The chemical problem at this site is a mixed surface. The target, a bacteriophage protein, offers helices lined with small and greasy side chains, but acidic residues, an arginine and a glutamine are set among them. A binder has to cover the nonpolar patches snugly while still giving each charged or polar group a partner. Everything here is computed, not measured: structures are modelled, and each shift in binding reflects how a structure prediction model rates the variant's interface. Whether any of these designs binds in reality is unknown.

Target sequence: MLNLKAVTAGLATVAALISAPSAHADRVDDYVAAYGQDAICPVLDEYPTNAGILGIVNHLVDSEGFTSYSAGLVIAHSVILFCPKHVSVLRKFADTYNGTRSV

Starting antibody, variable domains VH and VL: VH: EVKLVESGGGLVAPGGSLKLSCAASGFDFDIYLMSWVRQTPEKRLEWVAYIFPDGGTIYYPDTVKGRFTISRDNAKNTLYLQMSSLKSEDTAIYYCIRGVDEGTYWGQGTTLTVSS VL: DVLMTQTPLSLPVSLGDQASISCRSSQTLLYGNGNNFLEWYLQKPGQSPKLLIYRVSNLFSGVPDRFSGSGSGTDFTLKISRVEAEDLGVYYCFQFARKPWTFGGGTKLEIK

Here is the predicted structure of the unmutated complex.
Amino acid sequence: MLNLKAVTAGLATVAALISAPSAHADRVDDYVAAYGQDAICPVLDEYPTNAGILGIVNHLVDSEGFTSYSAGLVIAHSVILFCPKHVSVLRKFADTYNGTRSV
Amino acid sequence: EVKLVESGGGLVAPGGSLKLSCAASGFDFDIYLMSWVRQTPEKRLEWVAYIFPDGGTIYYPDTVKGRFTISRDNAKNTLYLQMSSLKSEDTAIYYCIRGVDEGTYWGQGTTLTVSS
Amino acid sequence: DVLMTQTPLSLPVSLGDQASISCRSSQTLLYGNGNNFLEWYLQKPGQSPKLLIYRVSNLFSGVPDRFSGSGSGTDFTLKISRVEAEDLGVYYCFQFARKPWTFGGGTKLEIK
């Protein structure tokens, strides 16, 4: 269900290169505007860890209907716009799951 | 202390090209969205471009799309704006901007004049 | 594009007066759980713009509490409870809710 490689590809906007463009770019932008500062960033403020990122991803995929890739984009754009201090956590997450696959 | 220092402004004929630079210091450049904003002689402010830390997630409004290229070198803590096909309407003070929202900082600006 | 209309264009005041500046957007800036991505900037003579207020009503660090912001959707207001000399300059509203990100035309606060 959760595709960690796709999540990591969505997060890549903070680490290196943009992956394939999202077909849902305006939905990502709307969600980031609505919830990036007030929900995404506070969760990472409390849980600046891989587990915090996975919790947000699970919510976005399971409750909001984003793909794993789009969930990664939501998190990356929210962090870059509203809480750039968490870019390091996103980079660590991407490093953890780019070279090895685990669930 | 956060510092953003723009350079490279000057006088250019219509149709010409010019590259602006912004040297950043006092903060972790490679985690911030960076932007260029310009202020016309009429004091109107326009957001000209932004670029994400990855160097590849970029936005241009239609007024400059195809003529301007924003780029960054995170190893040098430097933001760039390559401008081509310049028009008199591009005459402005160009500001280097870090971030949005509560993380926002503005440089002091560099002036571009497009005149025959 | 979202058009941001500021009124008045010029606001002459005496020191100690209340001042009120309006900003109106052509489209709603309201998102999700009540967020409006509307900011206020002050540009003092000879300086670059400086952030005063973000997300309608949050004072930026170091901004005195005589400044306040209010509004939602399309109508926004900046108030200064007692104008001081350092408050003089041009005030801009700005939105980054919708691309392209756009500024208002400015309101010049000046001593009459």

Residues are numbered sequentially along each chain, not by an antibody scheme. In the starting model, VH Asp30 forms a salt bridge with target Arg91, while VH Ile31, Leu33, Phe52 and Pro53 cover a nonpolar strip that includes target Ile80, Pro84 and Val87. VL Tyr31 and Phe37 lie over target Ala33, VL Phe96 and Trp101 meet target Phe82 and Leu81, and VL Lys99 pairs with target Asp29.

The first round makes one change, VH Thr57Phe, in CDR-H2. Thr57 has only light contact with target Thr13 and Ile18. Predicted binding is essentially unchanged, so the working design stays as it is. Phe57 rests against target Thr13, and neighboring VH Asp54 trades its contact with Thr13 for one with target Val103. The added aromatic surface probably gains little because it finds only a small, partly polar partner.

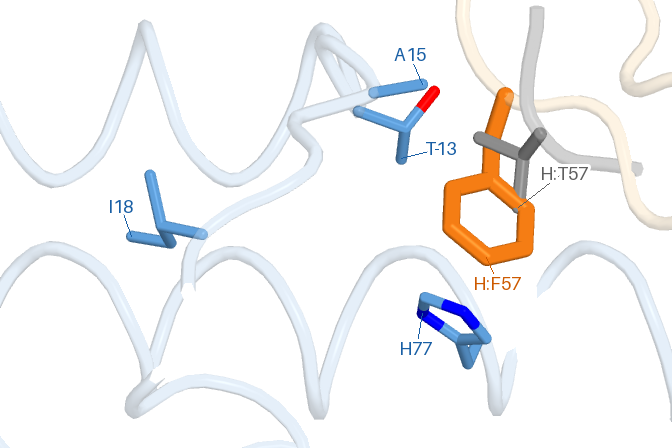
VH Thr57Phe near target Thr13, Ala15, Ile18 and His77, with the old side chain gray, the new one orange and the target's residues blue. Here and below, any dashes link polar atoms that lie close in one sampled model; the description keeps to bonds found in a majority of the models.

The next round pairs VH Leu33Tyr + Asp54Ala. Leu33, in CDR-H1, sits against target Ile80; Asp54, in CDR-H2, touches target Thr13 and shares a backbone-to-backbone hydrogen bond with it. The pair is strongly disfavored by the calculation and is dropped. The model no longer places either new residue reliably, so there are no new contacts to interpret. Tyrosine's extra bulk and polarity may suit the leucine's place poorly, but the two effects cannot be separated.

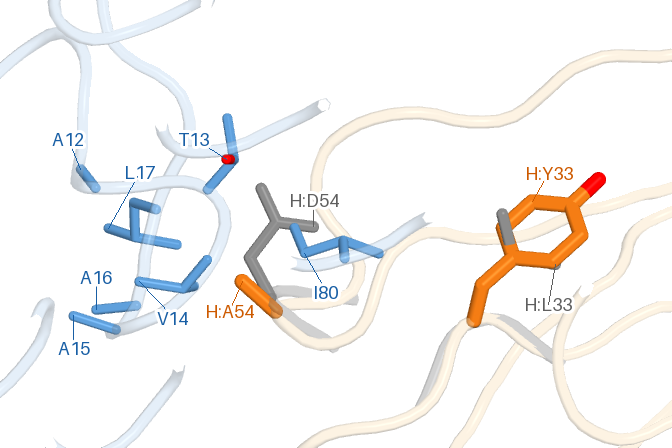
VH Leu33Tyr and Asp54Ala, with the variant laid onto the earlier design's pose, near target Thr13 and Ile80.

Now VH Asp101Tyr + VL Ala97Thr are changed together. Asp101, in CDR-H3, lies against target Phe82, an awkward neighbor for a charged side chain; Ala97, in CDR-L3, has no lasting contact. This pair comes out ahead in the prediction and becomes the working design. Tyr101 keeps the contact with Phe82 and adds both contact and a hydrogen bond with target Gln37, while Thr97 reaches target Ala33. Nearby, VL Arg55 gains a salt bridge with target Asp38. An aromatic ring with a polar group plausibly suits the Phe82 and Gln37 pair better than a carboxylate does, though Thr97 may share the credit.

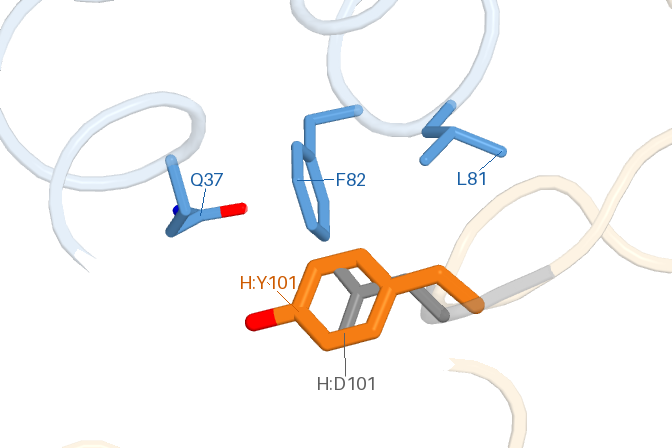
VH Asp101Tyr near target Gln37, Leu81 and Phe82.

VH Pro53Tyr comes next, alone. Pro53 belongs to CDR-H2 and rests on target Ile80. Predicted affinity falls steeply, and Pro53 is kept. The variant's interface cannot be modelled dependably, so contacts do not explain the loss; a likely factor is that tyrosine is much larger than the compact proline it replaces.

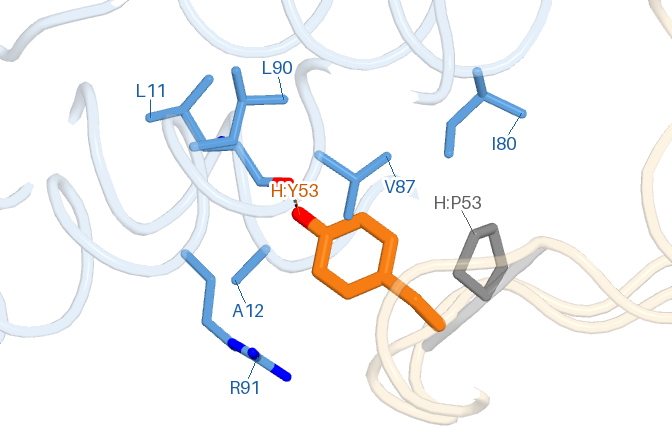
VH Pro53Tyr near target Ile80, Val87 and Arg91.

Another single change, VL Phe37Gln, falls in CDR-L1, where Phe37 covers target Ala33 and Phe82. Predicted binding is stronger, and Gln37 is carried forward in VL. It still touches both target residues, and its side chain adds a hydrogen bond to the backbone of Ala33. That bond appears to outweigh what is given up nearby: VL Asn35 loses its own hydrogen bond to the same backbone, and VL Tyr31 loses contact with Ala33. The likely lesson is that an amide can serve a polar backbone group that phenylalanine leaves without a partner.

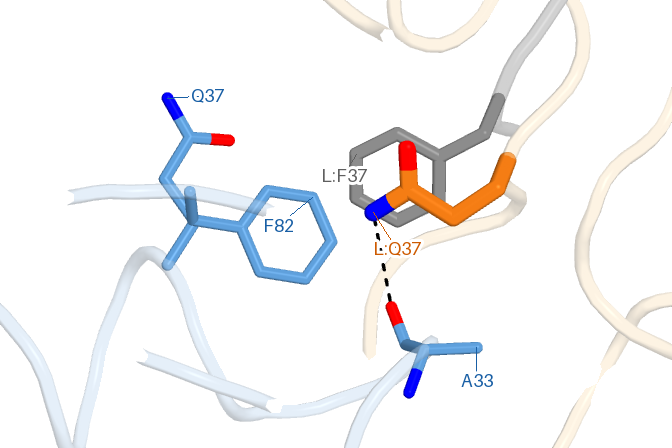
VL Phe37Gln near target Ala33, Gln37 and Phe82.

The following round combines VH Phe52Leu + VL Tyr31His. Phe52, in CDR-H2, covers target Thr13, His77 and Ile80; Tyr31, in CDR-L1, touches target Asp30, Tyr31, Ala34 and Tyr35. The calculation puts this variant far behind, and the working design is unchanged. Neither replacement can be placed with any certainty. Both swaps shrink an aromatic side chain, which may cost contact area, but nothing here shows which one matters more.

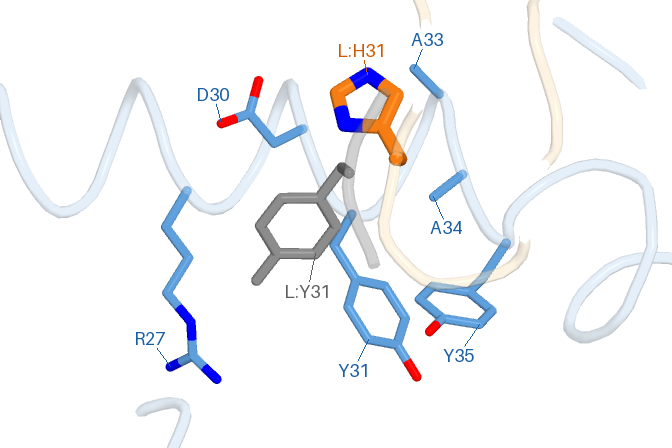
VL Tyr31His near target Asp30, Tyr31, Ala34 and Tyr35.

VL Gln37Met + Phe96Met follows. Gln37 holds the recently gained hydrogen bond to the backbone of target Ala33 and also touches Phe82; Phe96, in CDR-L3, lies against target Leu81 and Phe82. Predicted affinity drops sharply, and both original residues stay. Met37 keeps only Phe82, Met96 has no lasting contact, and VH Tyr101 loses its hydrogen bond to target Gln37. Methionine's side chain cannot replace the amide's hydrogen bond, which probably accounts for part of the loss, while the missing ring at position 96 may account for more.

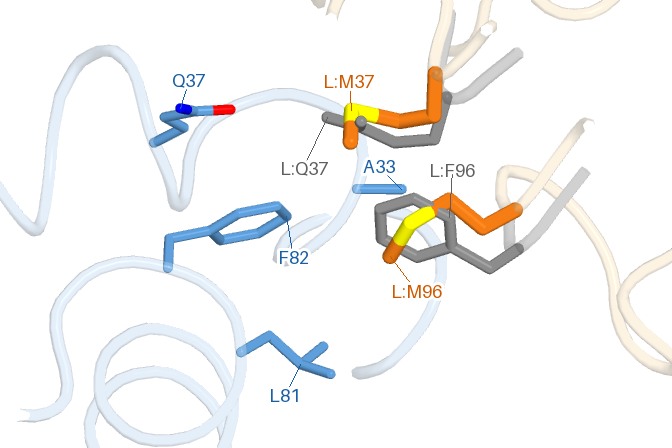
VL Gln37Met and Phe96Met near target Ala33, Gln37, Leu81 and Phe82.

VH Tyr101His + VL Tyr31Val are then introduced together. Tyr101 contacts target Phe82 and Gln37, with a hydrogen bond to the latter; VL Tyr31 has the same neighbors as before, target Asp30, Tyr31, Ala34 and Tyr35. This variant is favored by the calculation and replaces the working design. His101 preserves every contact of the tyrosine. Val31 settles on target Asp30, Ala33 and Ala34, letting go of the two target tyrosines. VL Asn33 now contacts Ala34 and hydrogen-bonds to its backbone, and VH Glu102 hydrogen-bonds to target Gln37. A small nonpolar side chain plausibly fits the alanine surface well, but the gain belongs to the pair.

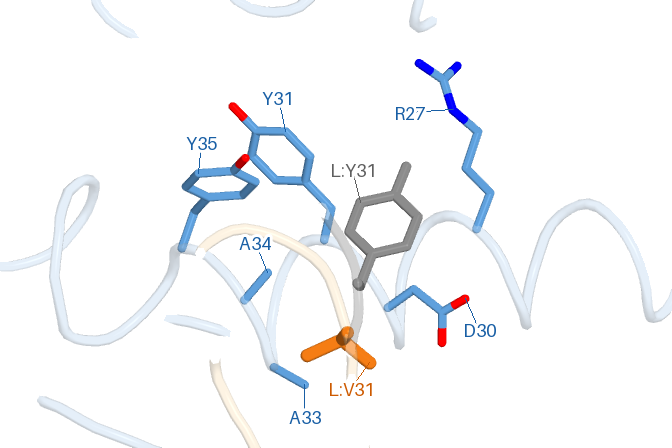
VL Tyr31Val near target Asp30, Ala33, Ala34 and Tyr35.

In VH, Leu33Pro + Val100Arg are tried next. Leu33 sits on target Ile80, and Val100, in CDR-H3, on target Leu81. Predicted binding is much weaker, so neither change is kept. The model gives no dependable placement for either residue. Arginine brings charge to a spot where valine met a leucine, a probable penalty, though the proline could be equally to blame.

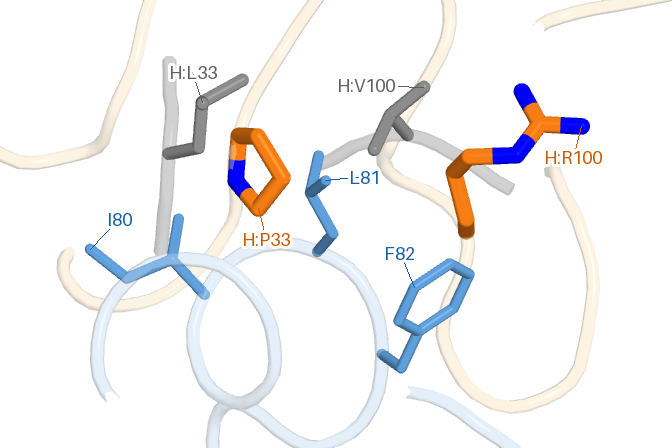
VH Leu33Pro and Val100Arg near target Ile80, Leu81 and Phe82.

VH Gly103Asp + VL Thr97Ser touches two lightly engaged positions. Gly103, in CDR-H3, has no lasting contact, and Thr97 only grazes target Asp29 and Ala33. The variant comes out behind in the prediction, by a clear but not drastic margin, and is set aside. Asp103 merely brushes target Pro84, and Ser97 has no stable partner. Elsewhere, VL Val31 loses Asp30 and VL Phe96 loses Leu81. Serine lacks threonine's methyl group, which may explain its lost contact, but the wider losses have no obvious single source.

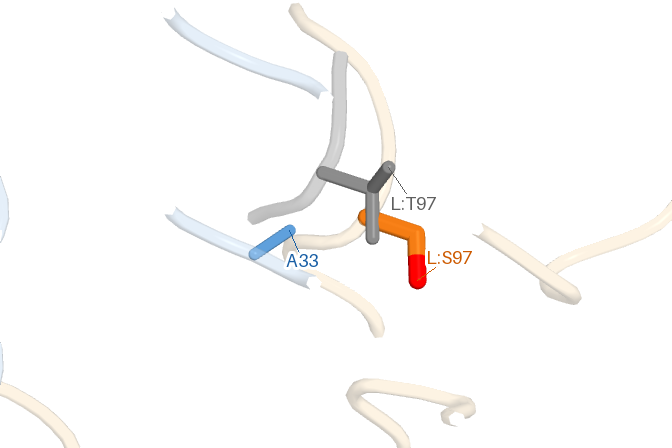
VL Thr97Ser near target Ala33.

VH Ile31Gly + VL Asn33Phe alters CDR-H1 and CDR-L1. Ile31 covers target Pro84 and Val87. Asn33 touches target Ala34 and Tyr35, and hydrogen-bonds to the backbone of Ala34 and to Asp38. Predicted affinity falls by a large amount, and the working design holds. Gly31 makes only faint contacts, while Phe33 lies against Tyr35 and Asp38 without either hydrogen bond. A new salt bridge between VH Asp28 and target Arg91 does not compensate. The likely cost is greasy surface lost on one side and polar pairing lost on the other, in unknown proportion.

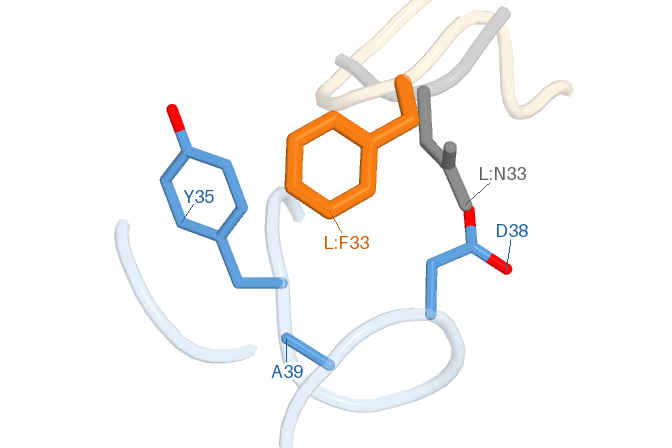
VL Asn33Phe, with the old binder laid onto the new pose, near target Tyr35, Asp38 and Ala39.

Another pair, VH His101Tyr + VL Asn33Lys, returns tyrosine to position 101, where histidine contacts target Phe82 and hydrogen-bonds to Gln37. Asn33 has the same roles as in the previous round. This combination is disfavored, plainly though not severely, and is not adopted. Tyr101 reproduces the histidine's contacts, whereas Lys33 only skims Tyr35 and loses both hydrogen bonds. VH Glu102 also loses its bond to target Gln37. The contacts therefore point toward Lys33 as the weaker element, without proving it.

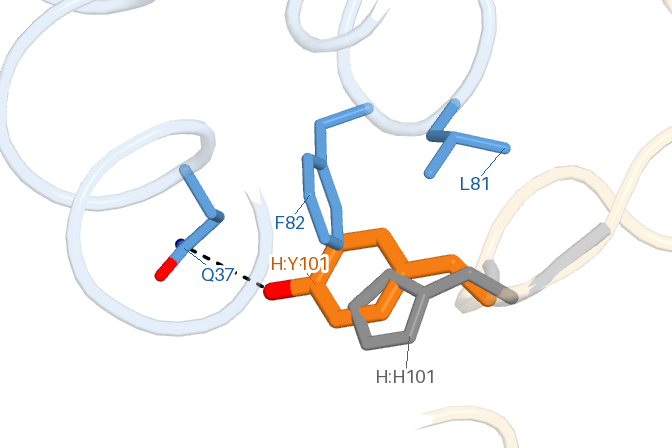
VH His101Tyr near target Gln37, Leu81 and Phe82.

VL Val31Tyr + Gln37Phe restores the starting residues at two CDR-L1 positions. Val31 lies on target Asp30, Ala33 and Ala34; Gln37 touches Ala33 and Phe82 and hydrogen-bonds to the backbone of Ala33. Predicted binding is far weaker, and both changes are rejected. Tyr31 keeps the two alanines but not Asp30. Phe37 keeps its contacts but not the hydrogen bond, a loss consistent with the earlier gain when glutamine alone replaced phenylalanine. VL Asn35 picks up a bond to that backbone, evidently not enough to offset the rest.

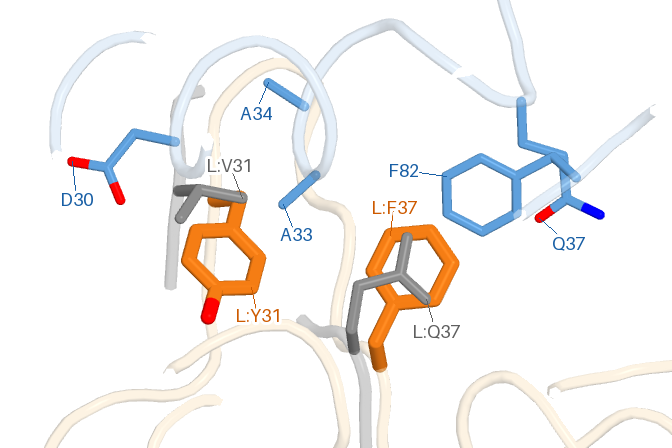
VL Val31Tyr and Gln37Phe near target Asp30, Ala33, Ala34 and Phe82.

VH Phe52Ser is a single change in CDR-H2, where Phe52 covers target His77 and Ile80. The calculation places it far behind, and Phe52 remains. The binder shifts on the target: Ser52 now touches Tyr35 and hydrogen-bonds to it through its own backbone, while VH Ile31 loses Pro84 and VL Asn33 loses its bond to the backbone of Ala34. The small, polar serine probably cannot supply the nonpolar surface that holds this side of the interface in place.

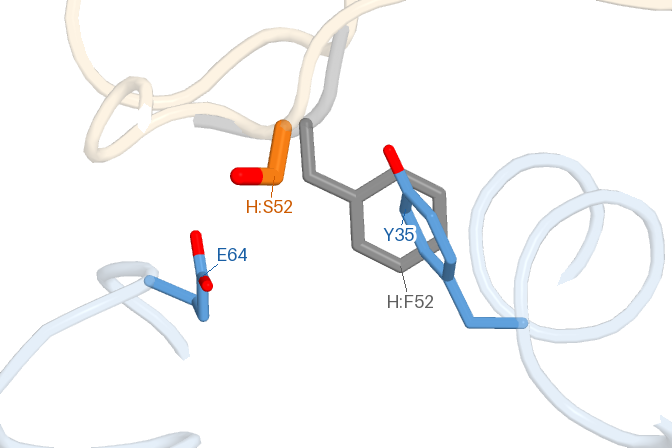
VH Phe52Ser, with the old binder laid onto the new pose, near target Tyr35 and Glu64.

VH Ile31Gln + VL Val31Asn puts an amide at position 31 of each chain. VH Ile31 covers target Pro84 and Val87; VL Val31 rests on Asp30, Ala33 and Ala34. Predicted affinity is again much lower, and the working design stands. VH Gln31 keeps only Val87. VL Asn31 holds the alanines and hydrogen-bonds to the backbone of Ala33, but VL Gln37 loses its bond to that same backbone, and VH Glu102 and VL Asn35 lose hydrogen bonds as well. Polar side chains seem a poor trade for nonpolar ones here, though the two contributions remain tangled.

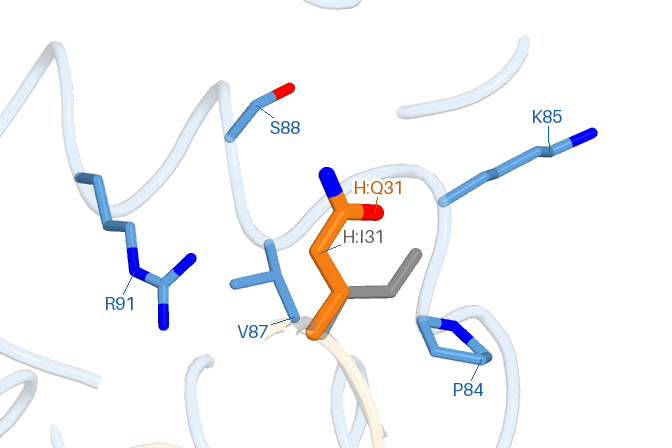
VH Ile31Gln near target Pro84, Val87 and Arg91.

The best design overall is therefore the one carrying VH Asp101His with VL Tyr31Val, Phe37Gln and Ala97Thr. Its predicted binding is far stronger than that of the starting antibody, and its interface is modelled with confidence.

Best design, VH and VL: VH: EVKLVESGGGLVAPGGSLKLSCAASGFDFDIYLMSWVRQTPEKRLEWVAYIFPDGGTIYYPDTVKGRFTISRDNAKNTLYLQMSSLKSEDTAIYYCIRGVHEGTYWGQGTTLTVSS VL: DVLMTQTPLSLPVSLGDQASISCRSSQTLLVGNGNNQLEWYLQKPGQSPKLLIYRVSNLFSGVPDRFSGSGSGTDFTLKISRVEAEDLGVYYCFQFTRKPWTFGGGTKLEIK

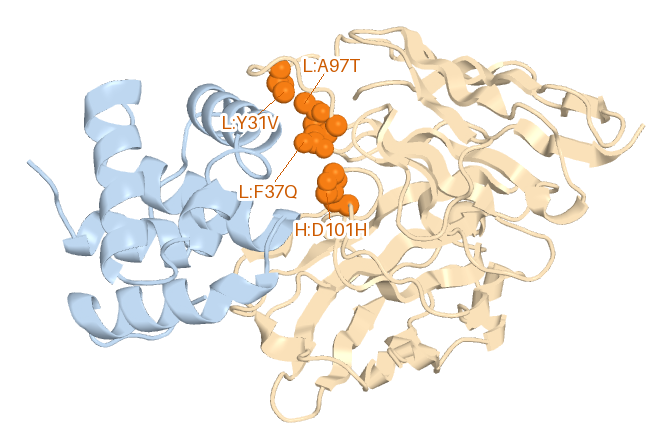
The whole final complex, with the target pale blue, the binder pale orange and the side chains that differ from the start shown as orange spheres.

What this target wants, as far as the predictions show, is nonpolar cover from VH and well-placed polar groups from VL. Along target Ile80, His77, Pro84 and Val87, the predictions favor keeping VH Phe52 and Pro53, whose single replacements by serine and tyrosine are both costly. They also favor keeping Ile31 and Leu33, though those were changed only in pairs. VH Val100 and VL Phe96 seem to want nonpolar and aromatic side chains respectively, with the same caution. At VH 101, a ring that can hydrogen-bond to target Gln37 looks better than aspartate; histidine appears in the best design, but its edge over tyrosine is not isolated.

In VL, glutamine at 37 has the clearest support, since it touches Ala33 and Phe82 while bonding to the Ala33 backbone. Asparagine at 33 appears valuable for its hydrogen bonds, compact valine at 31 suits the alanines, and threonine at 97 may help modestly. VH Asp30 and VL Arg55, Arg98 and Lys99 answer the target's charges in the model and are sensible to retain, although none was varied. The predictions advise against shrinking or polarizing the VH nonpolar contacts, forcing bulk into Pro53's place, or giving up VL hydrogen bonds for greasy surface alone. VH Thr57, by contrast, appears tolerant, at least of phenylalanine.